# Side-chain substitutions in a minibinder against 5-formyltetrahydrofolate cyclo-ligase

The site on this Bacteroidota 5-formyltetrahydrofolate cyclo-ligase posed a mixed chemical problem. It combined an exposed helix bearing polar and aliphatic groups with loops where aromatic rings lay among charged side chains. A binder had to cover nonpolar surface without leaving buried polar groups unpaired.

Target sequence: MIKQEIRSKKLNQRLALSKNECDELSEKIGERFLSQVDLSSIRVLHIFLPIISRKEPDTRIIINGIKKDFPFIRISLPRVEGDQMVNFYLGKETRLEKNKWGIEEPVSGIPTSTEEIDLVVVPLLAFDREGNRLGYGKGFYDKFLNQCRRDCQKIGLSYFGPEDELIPTDTHDVPLNAVITPMQVYKFKS

Starting binder, 65 residues: EDEVLEFLAERVREGLRRGVKDWLAFFRRAREELRRRGLDTELVDALIVFFGDPDSEEYRYQFAR

In silico complex, binder last:
């Protein structure tokens, strides 16, 4: 199947990066996100914590920058429960623990209603020139994004540029508004 | 942990250069090599799940994001 072939290619391309390369690319992504994404109307920003073993972009750079330069933005972190995400505000009382899969997630905190979320930072393995994305498989973020408001901004992070060919989609897939790479911001028609 | 990550980066770079097509078999061999060296296999175990059985509960839980 073409989707699984793209997932395999992009995951292996990511795994071939050294730790130093990941760190350098993540710094560039974080700096570009903080300087070029319009955060002036954002009150609640949802963002994943990186899975280091899968060499995801280091979103902690964005989290720290928001805390420093945009302190009135509330940060929401995901926790996986069964087939759903439950989201919690990051605050003084929030406790983070690694689960048995090595993934950091909040174990305590004030729940975030999906209606409150103004911007989601979306994990991906690949994206195309139309803002379609490919994740790890089961459409988990597509389900979540369909519950968010239509005006919620959906922004991906990627070490690499877009795929040359359009990624196959179905009618329930939710496209991105933009993707931040180390070299540029890719914006898509809303 | 960093040692395992760099080991895998080297192996994956070599696999890409050689044109590996069967990544499940590739990572199963990498796991055997890590075991022979007495190194942690948890990362490679997750990759074997990723390339192996996408319908498993373990795949869903580890790759649900």
């Amino acid at each position: 199947m073409i989707k699984q072939e793209i997932r395999s290619k992009k995951l292996n391309q990511r795994l071939a990066l050294s730790k130093n390369e990941c760190d350098e690319l993540s710094e560039k992504i974080g700096e570009r996100f903080l300087s070029q994404v319009d955060l002036s109307s954002i009150r609640v920003l949802h963002i994943f914590l990186p899975i280091i073993s899968r060499k995801e972009p280091d979103t902690r750079i964005i989290i720290n920058g928001i805390k420093k330069d945009f302190p009135f933005i509330r940060i929401s972190l995901p926790r996986v429960e069964g087939d759903q995400m439950v989201n919690f505000y990051l605050g003084k009382e929030t406790r983070l623990e690694k689960n048995k899969w090595g993934i950091e997630e909040p174990v305590s905190g004030i729940p975030t209603s999906t209606e409150e979320i103004d911007l989601v930072v979306v994990p991906l393995l690949a994206f195309d020139r139309e803002g379609n994305r490919l994740g790890y498989g089961k459409g988990f973020y597509d389900k979540f994004l369909n519950q968010c408001r239509r005006d919620c901004q959906k922004i991906g992070l990627s070490y690499f540029g877009p795929e040359d060919e359009l990624i196959p989609t179905d009618t329930h897939d939710v496209p991105l508004n933009a993707v931040i790479t180390p070299m540029q911001v890719y914006k898509f028609k809303s | 942990e960093d040692e395992v990550l760099e080991f895998l980066a080297e192996r994956v770079r070599e696999g890409l250069r050689r044109g590996v097509k069967d990544w499940l078999a590739f990572f199963r061999r990498a796991r055997e090599e890590l075991r022979r060296r007495g190194l942690d296999t948890e990362l490679v175990d997750a990759l074997i799940v990723f390339f192996g059985d996408p319908d498993s509960e373990e795949y869903r839980y580890q790759f649900a994001r």

All structures and binding effects described here were computed, not measured. Each mutant was built from and compared with the reference, the best design up to that point, which changed only where stated.

## V12F

V12F was predicted to be severely damaging. Binder Val12, in helix 1, had rested against target Asn12, Leu15 and Ala16, whereas the mutant had no reliable bound arrangement. A phenyl ring was probably too large for this close approach between helices.

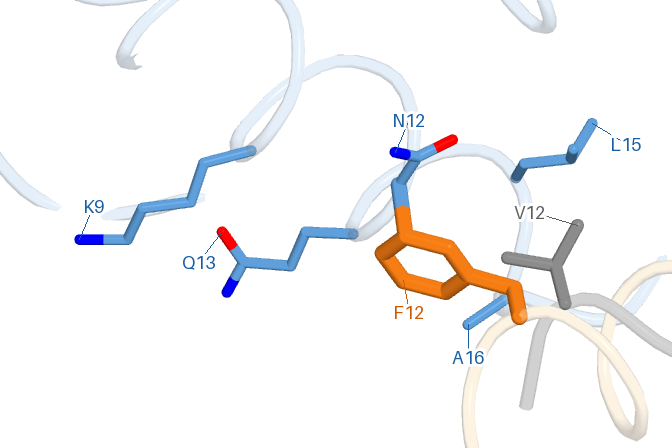
V12F near target Asn12, Leu15 and Ala16, with the old side chain gray, the new one orange and target residues blue. These views use one predicted model apiece and draw its polar contacts as dashes; the text follows the consensus of the predictions, so the two can differ.

## P54A + R65Q

With P54A + R65Q, the modelled interaction became much weaker. Binder loop residue Pro54 had only grazed target Lys138, while the terminal Arg65 had contacted target Phe48, Ile51 and Tyr141 and formed a salt bridge with Glu56. The mutant could not be placed confidently, and the effects of losing loop rigidity and positive charge could not be separated.

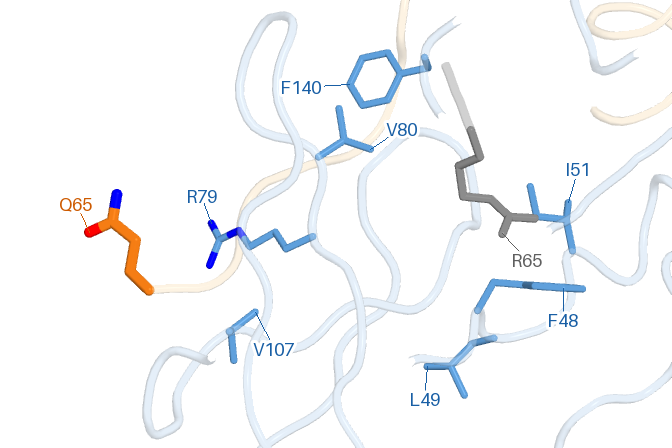
R65Q near target Phe48, Leu49 and Ile51, with the mutant laid onto the earlier design's pose.

## Q62L

Q62L strengthened the modelled interaction and became the reference. In binder helix 4, leucine gave up glutamine's side-chain hydrogen bond to target Arg54 but preserved the backbone bond to that residue and the packing against Trp101. A nonpolar side chain plausibly suited the indole ring better. Nearby, binder Tyr59 gained packing against target Tyr136, and binder Arg65 reached target Pro123.

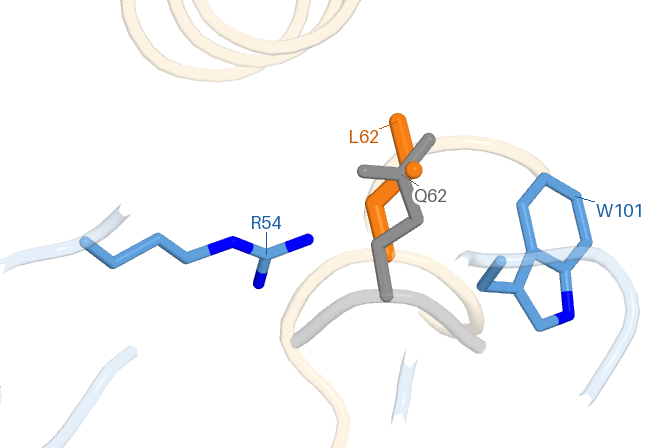
Q62L beside target Arg54 and Trp101.

## E6I + R65N

The pair E6I + R65N was predicted to be damaging. In binder helix 1, isoleucine lost the contact with target Ser18 and could not reproduce glutamate's hydrogen bond to the Lys19 backbone. Binder Asn65 still bonded to the target Leu49 backbone, but exchanged the Glu56 salt bridge for a hydrogen bond and left Phe48, Pro123 and Tyr136. Either substitution could have been responsible.

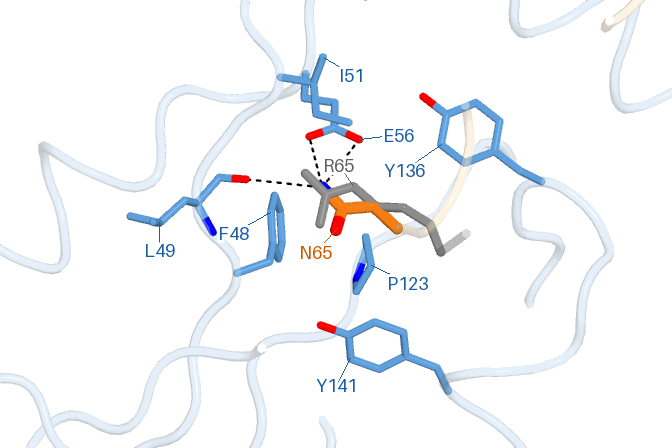
R65N among target Phe48, Leu49, Ile51 and Glu56.

## R13K + F50L

R13K + F50L sharply weakened the modelled interaction. Binder Arg13, in helix 1, had hydrogen-bonded to the target Ala16 backbone, whereas lysine only brushed Ala16 and Glu21. In binder helix 3, Leu50 retained target Leu11 and Tyr136 but lost phenylalanine's contact with Arg7. Both substitutions removed a flat group while conserving charge or hydrophobicity, suggesting that shape mattered at one or both positions.

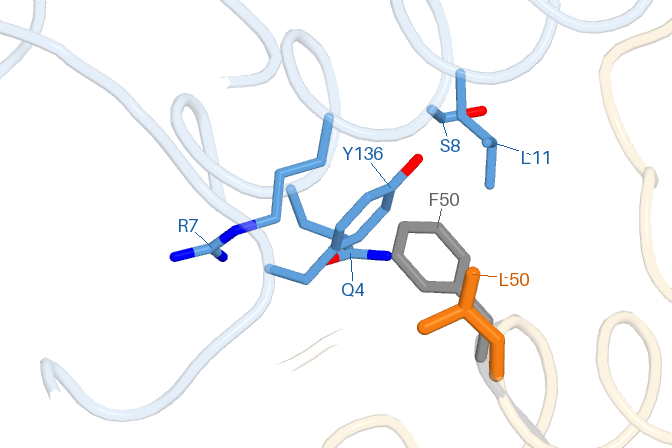
F50L near target Arg7, Leu11 and Tyr136.

## E1D + R65Y

E1D + R65Y was predicted to be tolerated, with little net change. The binder's first residue went from marginal contact with target Ser53 to no persistent contact. Binder Tyr65 abandoned arginine's partners, packing instead against target Pro78, Val80 and Ile103 and bonding to the Val80 backbone. This alternative hydrophobic patch may have compensated for the lost salt bridge.

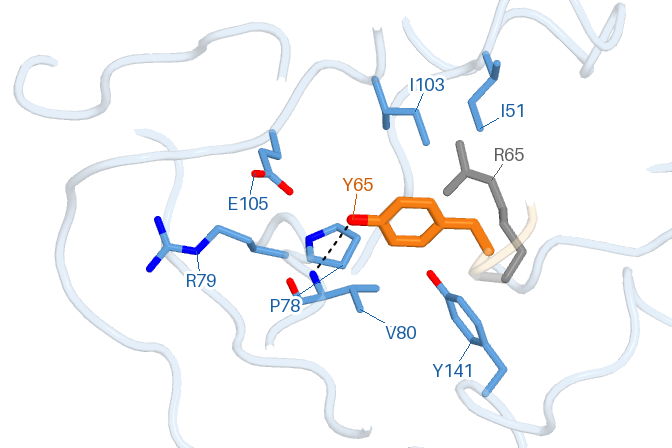
R65Y beside target Pro78, Val80 and Ile103.

## A9L + L62A

A much weaker modelled interaction followed A9L + L62A. Binder Ala9, in helix 1, had lain against target Ala16, and binder Leu62 against target Trp101. No dependable complex emerged for the mutant. Crowding at the first position, reduced coverage of the indole at the second, or both could have explained this.

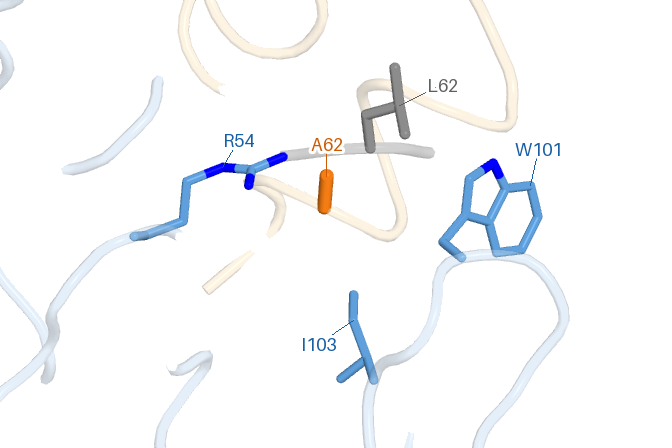
L62A near target Arg54, Trp101 and Ile103.

## F50I

On its own, F50I was predicted to be strongly damaging. Binder Phe50 had spanned target Arg7, Leu11 and Tyr136, but isoleucine made only glancing contact with Leu11. Binder Leu43 and Ala64 also lost target contacts. A compact, branched side chain apparently could not bridge the target's helix and loop as the ring had.

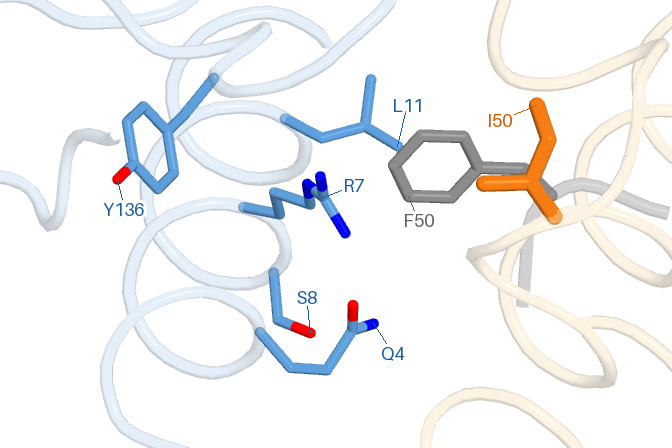
F50I near target Arg7, Leu11 and Tyr136.

## F50H

F50H also weakened the modelled interaction, though less than isoleucine had. Binder His50 packed against target Leu11 and hydrogen-bonded to Ser8, but lost Arg7 and Tyr136. Its flat ring and new bond may have offered partial compensation, yet the larger, nonpolar phenyl group remained preferable.

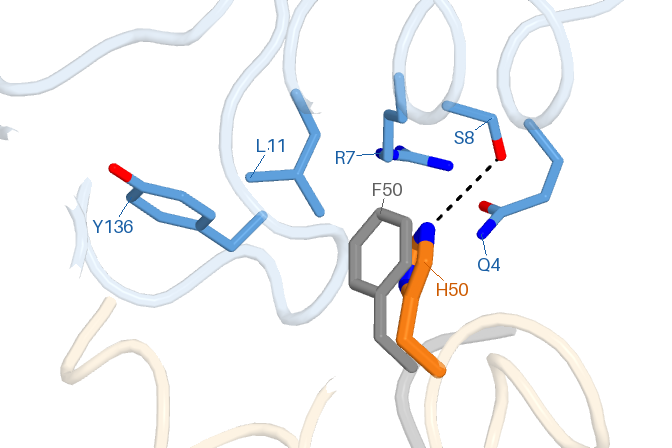
F50H near target Ser8, Leu11 and Tyr136.

## A9M

The prediction for A9M was severe damage. Replacing the binder methyl group that met target Ala16 left no credible binding geometry. Even flexible methionine seemed too large here, which suggested that crowding had also contributed in the earlier mutant containing A9L.

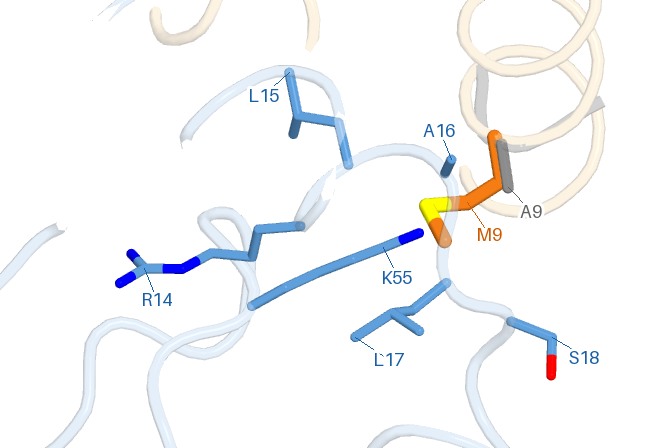
A9M near target Leu15, Ala16 and Leu17, with the mutant laid onto the earlier design's pose.

## L5Y + R65V

L5Y + R65V left the modelled interaction essentially unchanged. In binder helix 1, Tyr5 kept leucine's contact with target Lys55 and traded Ser53 for Ser18 and Lys19. Binder Val65 only skimmed the region that arginine had occupied, without its salt bridge or hydrogen bond. Either both substitutions were nearly neutral or the added ring offset a loss at the terminus.

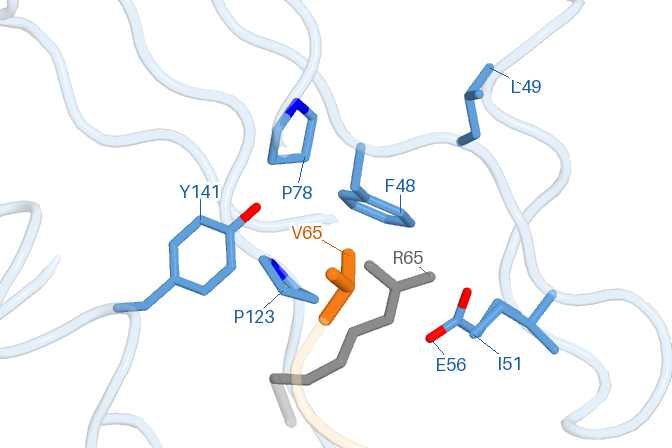
R65V near target Phe48, Glu56, Pro123 and Tyr141.

## E6D + F27Y

E6D + F27Y was predicted to be advantageous and became the reference, retaining Q62L. Binder Asp6 lost contact with target Ser18 but kept the hydrogen bond to the Lys19 backbone. In binder helix 2, Phe27 had scarcely reached target Asn12 and Leu15, whereas tyrosine hydrogen-bonded to Asn12. Binder Leu5 also gained a backbone bond to target Lys55, and binder Asp55 a salt bridge to target Lys138. The added hydroxyl was a plausible contributor, but neither substitution was tested alone.

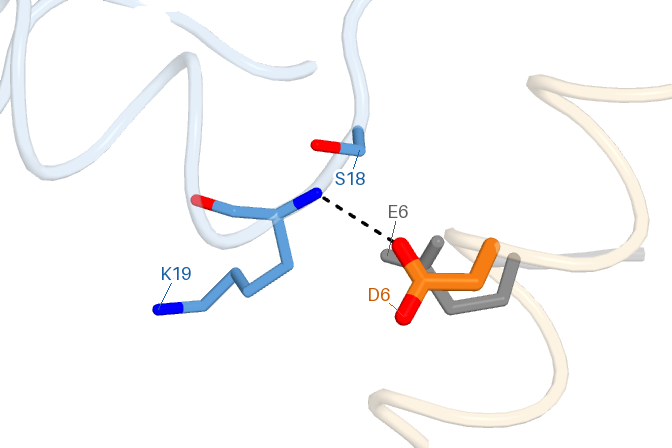
E6D beside target Ser18 and Lys19.

## D55R

Despite reversing a charge, D55R was predicted to be tolerated, with no clear gain. Binder loop residue Asp55 had paired with target Lys138, while arginine found no lasting partner. The salt bridge thus appeared dispensable, perhaps because it was exposed to solvent or because binder Arg60 now packed against that lysine.

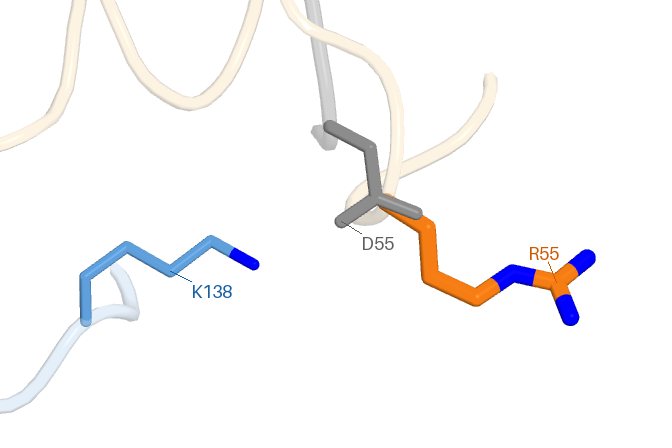
D55R near target Lys138.

## L5F + A64V

The modelled interaction was about as strong with L5F + A64V as without. Binder Phe5 retained target Lys55, lost Ser53 and spread onto Ser18, Lys19, Cys22 and Ile52. Near the binder's C terminus, Ala64 had packed against target Val80 and Phe140, whereas valine only grazed Ile103 and Phe140. Broader coverage at one position may have balanced a poorer fit at the other.

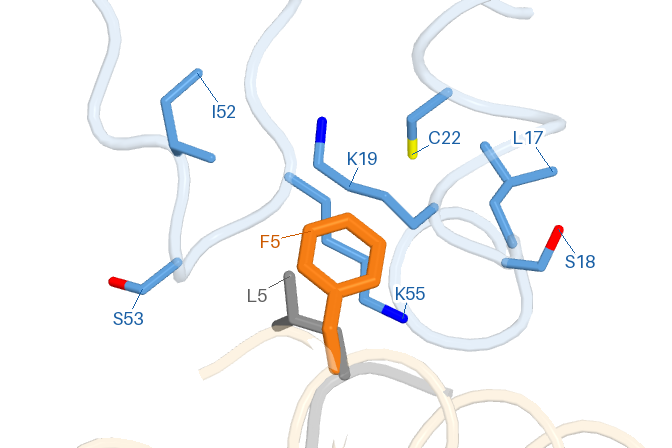
L5F among target Ser18, Lys19, Cys22, Ile52 and Lys55.

## W23F + P54V

W23F + P54V made the modelled interaction weaker. In binder helix 2, Phe23 still met target Asn12, as tryptophan had. Binder Val54 lost proline's backbone hydrogen bond to target Lys138, and binder residues 5, 6 and 9 also lost target contacts. A looser loop or a smaller ring might have shifted the binder, but the cause was not isolated.

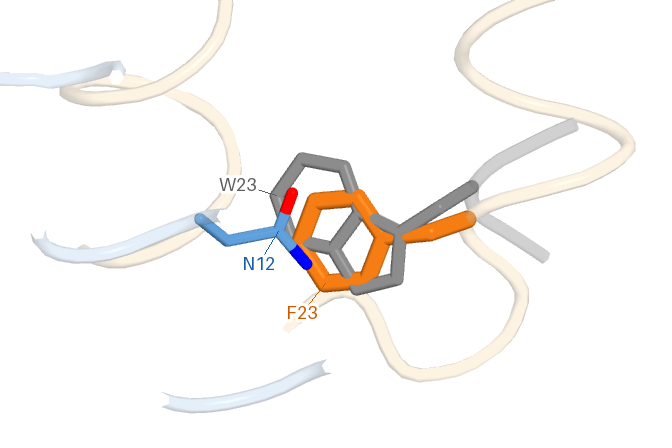
W23F beside target Asn12.

## Y27I

Y27I was predicted to be highly damaging. Isoleucine lost binder Tyr27's hydrogen bond to target Asn12 and made no stable target contact. Binder Leu16 also left that asparagine, and binder Phe50 left target Tyr136. Tyrosine may therefore have helped position its neighbours, although this substitution could not distinguish the value of the hydroxyl from that of the ring.

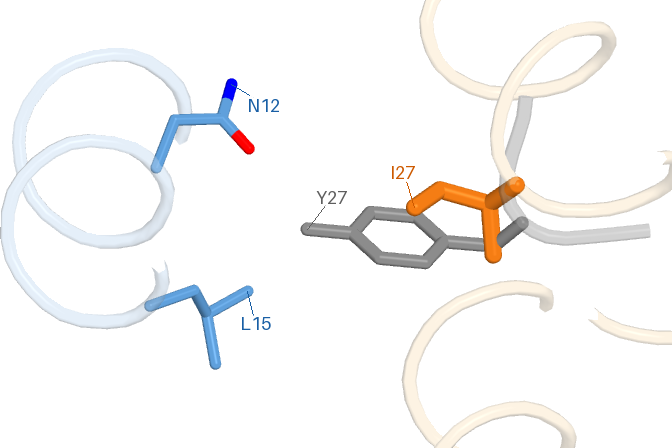
Y27I near target Asn12 and Leu15.

## F63L + R65D

With F63L + R65D, the modelled interaction weakened greatly. Phe63, in the binder's tail, had packed against target Arg54 and Tyr136, whereas leucine moved to Lys100 and Trp101. Binder Asp65 held none of arginine's contacts, possibly because target Glu56 repelled its carboxylate. Both tail positions lost their former partners, so neither could be singled out.

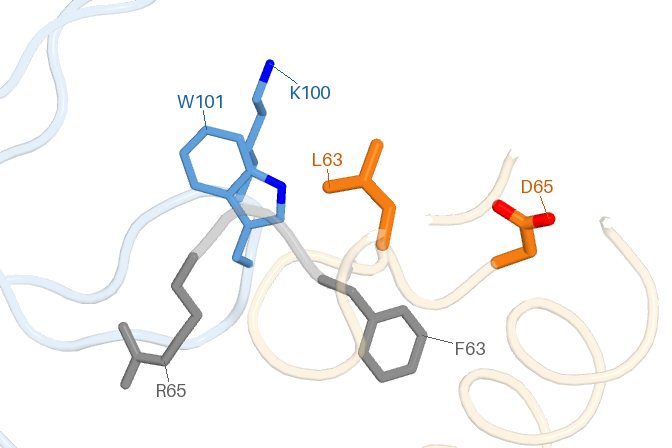
F63L + R65D with target Lys100 and Trp101, the old binder laid onto the new pose.

## F63M

F63M alone was predicted to cause substantial damage. Binder Met63 kept target Tyr136 but lost Arg54, while binder Phe50 lost target Arg7 and Tyr136. Consistent with the leucine mutant, a nonaromatic side chain seemed unable to replace a ring lying between arginine and tyrosine, where cation–π and aromatic interactions were possible.

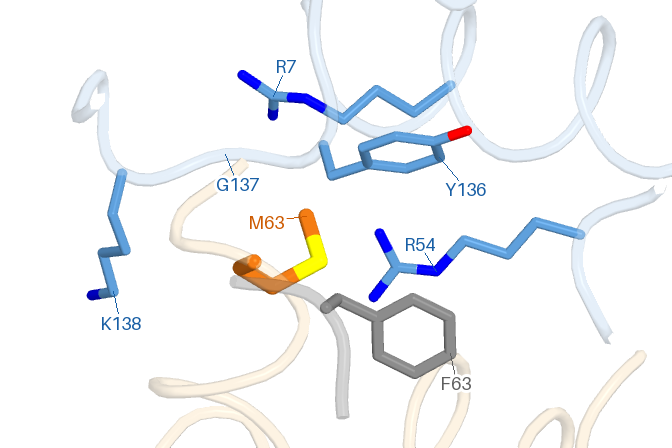
F63M near target Arg7, Arg54 and Tyr136.

## The resulting design and the preferences of the site

The best design carried E6D + F27Y + Q62L. Its modelled interaction was much stronger than that of the starting binder, and its interface was predicted with confidence.

Final sequence: EDEVLDFLAERVREGLRRGVKDWLAFYRRAREELRRRGLDTELVDALIVFFGDPDSEEYRYLFAR

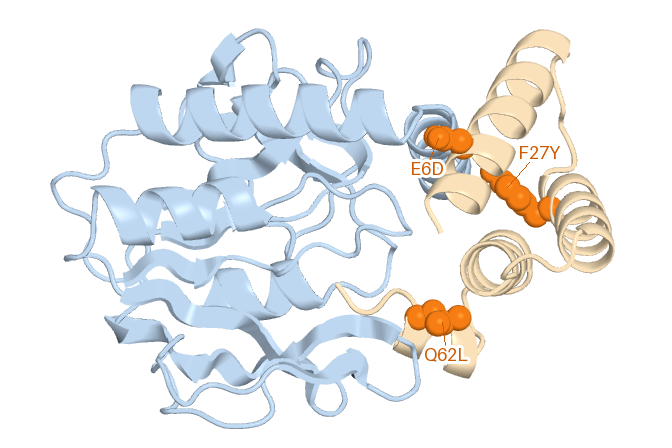
The whole final complex, with the target pale blue, the binder pale orange and side chains differing from the start shown as orange spheres.

The predictions favored small binder side chains, Ala9 and Val12, against the target helix around Ala16, and aromatic ones at three other positions. Binder Phe50 bridged target Arg7, Leu11 and Tyr136, binder Phe63 met target Arg54 and Tyr136, and binder Tyr27 hydrogen-bonded to target Asn12. Leucine was preferred to glutamine at binder position 62, against target Trp101.

Support was less direct for binder Asp6 and Arg13, which bonded to the target backbone, and for binder Trp23 and Pro54, because all were changed only in pairs. Binder position 55 tolerated charge reversal. In paired substitutions, position 5 accepted aromatic rings and position 65 accepted tyrosine or valine, although mutants with glutamine, asparagine or aspartate at 65 fared worse.

Above all, the predictions argued against adding bulk at binder positions 9 and 12, and against exchanging the rings at 27, 50 and 63 for nonaromatic side chains, even hydrophobic ones.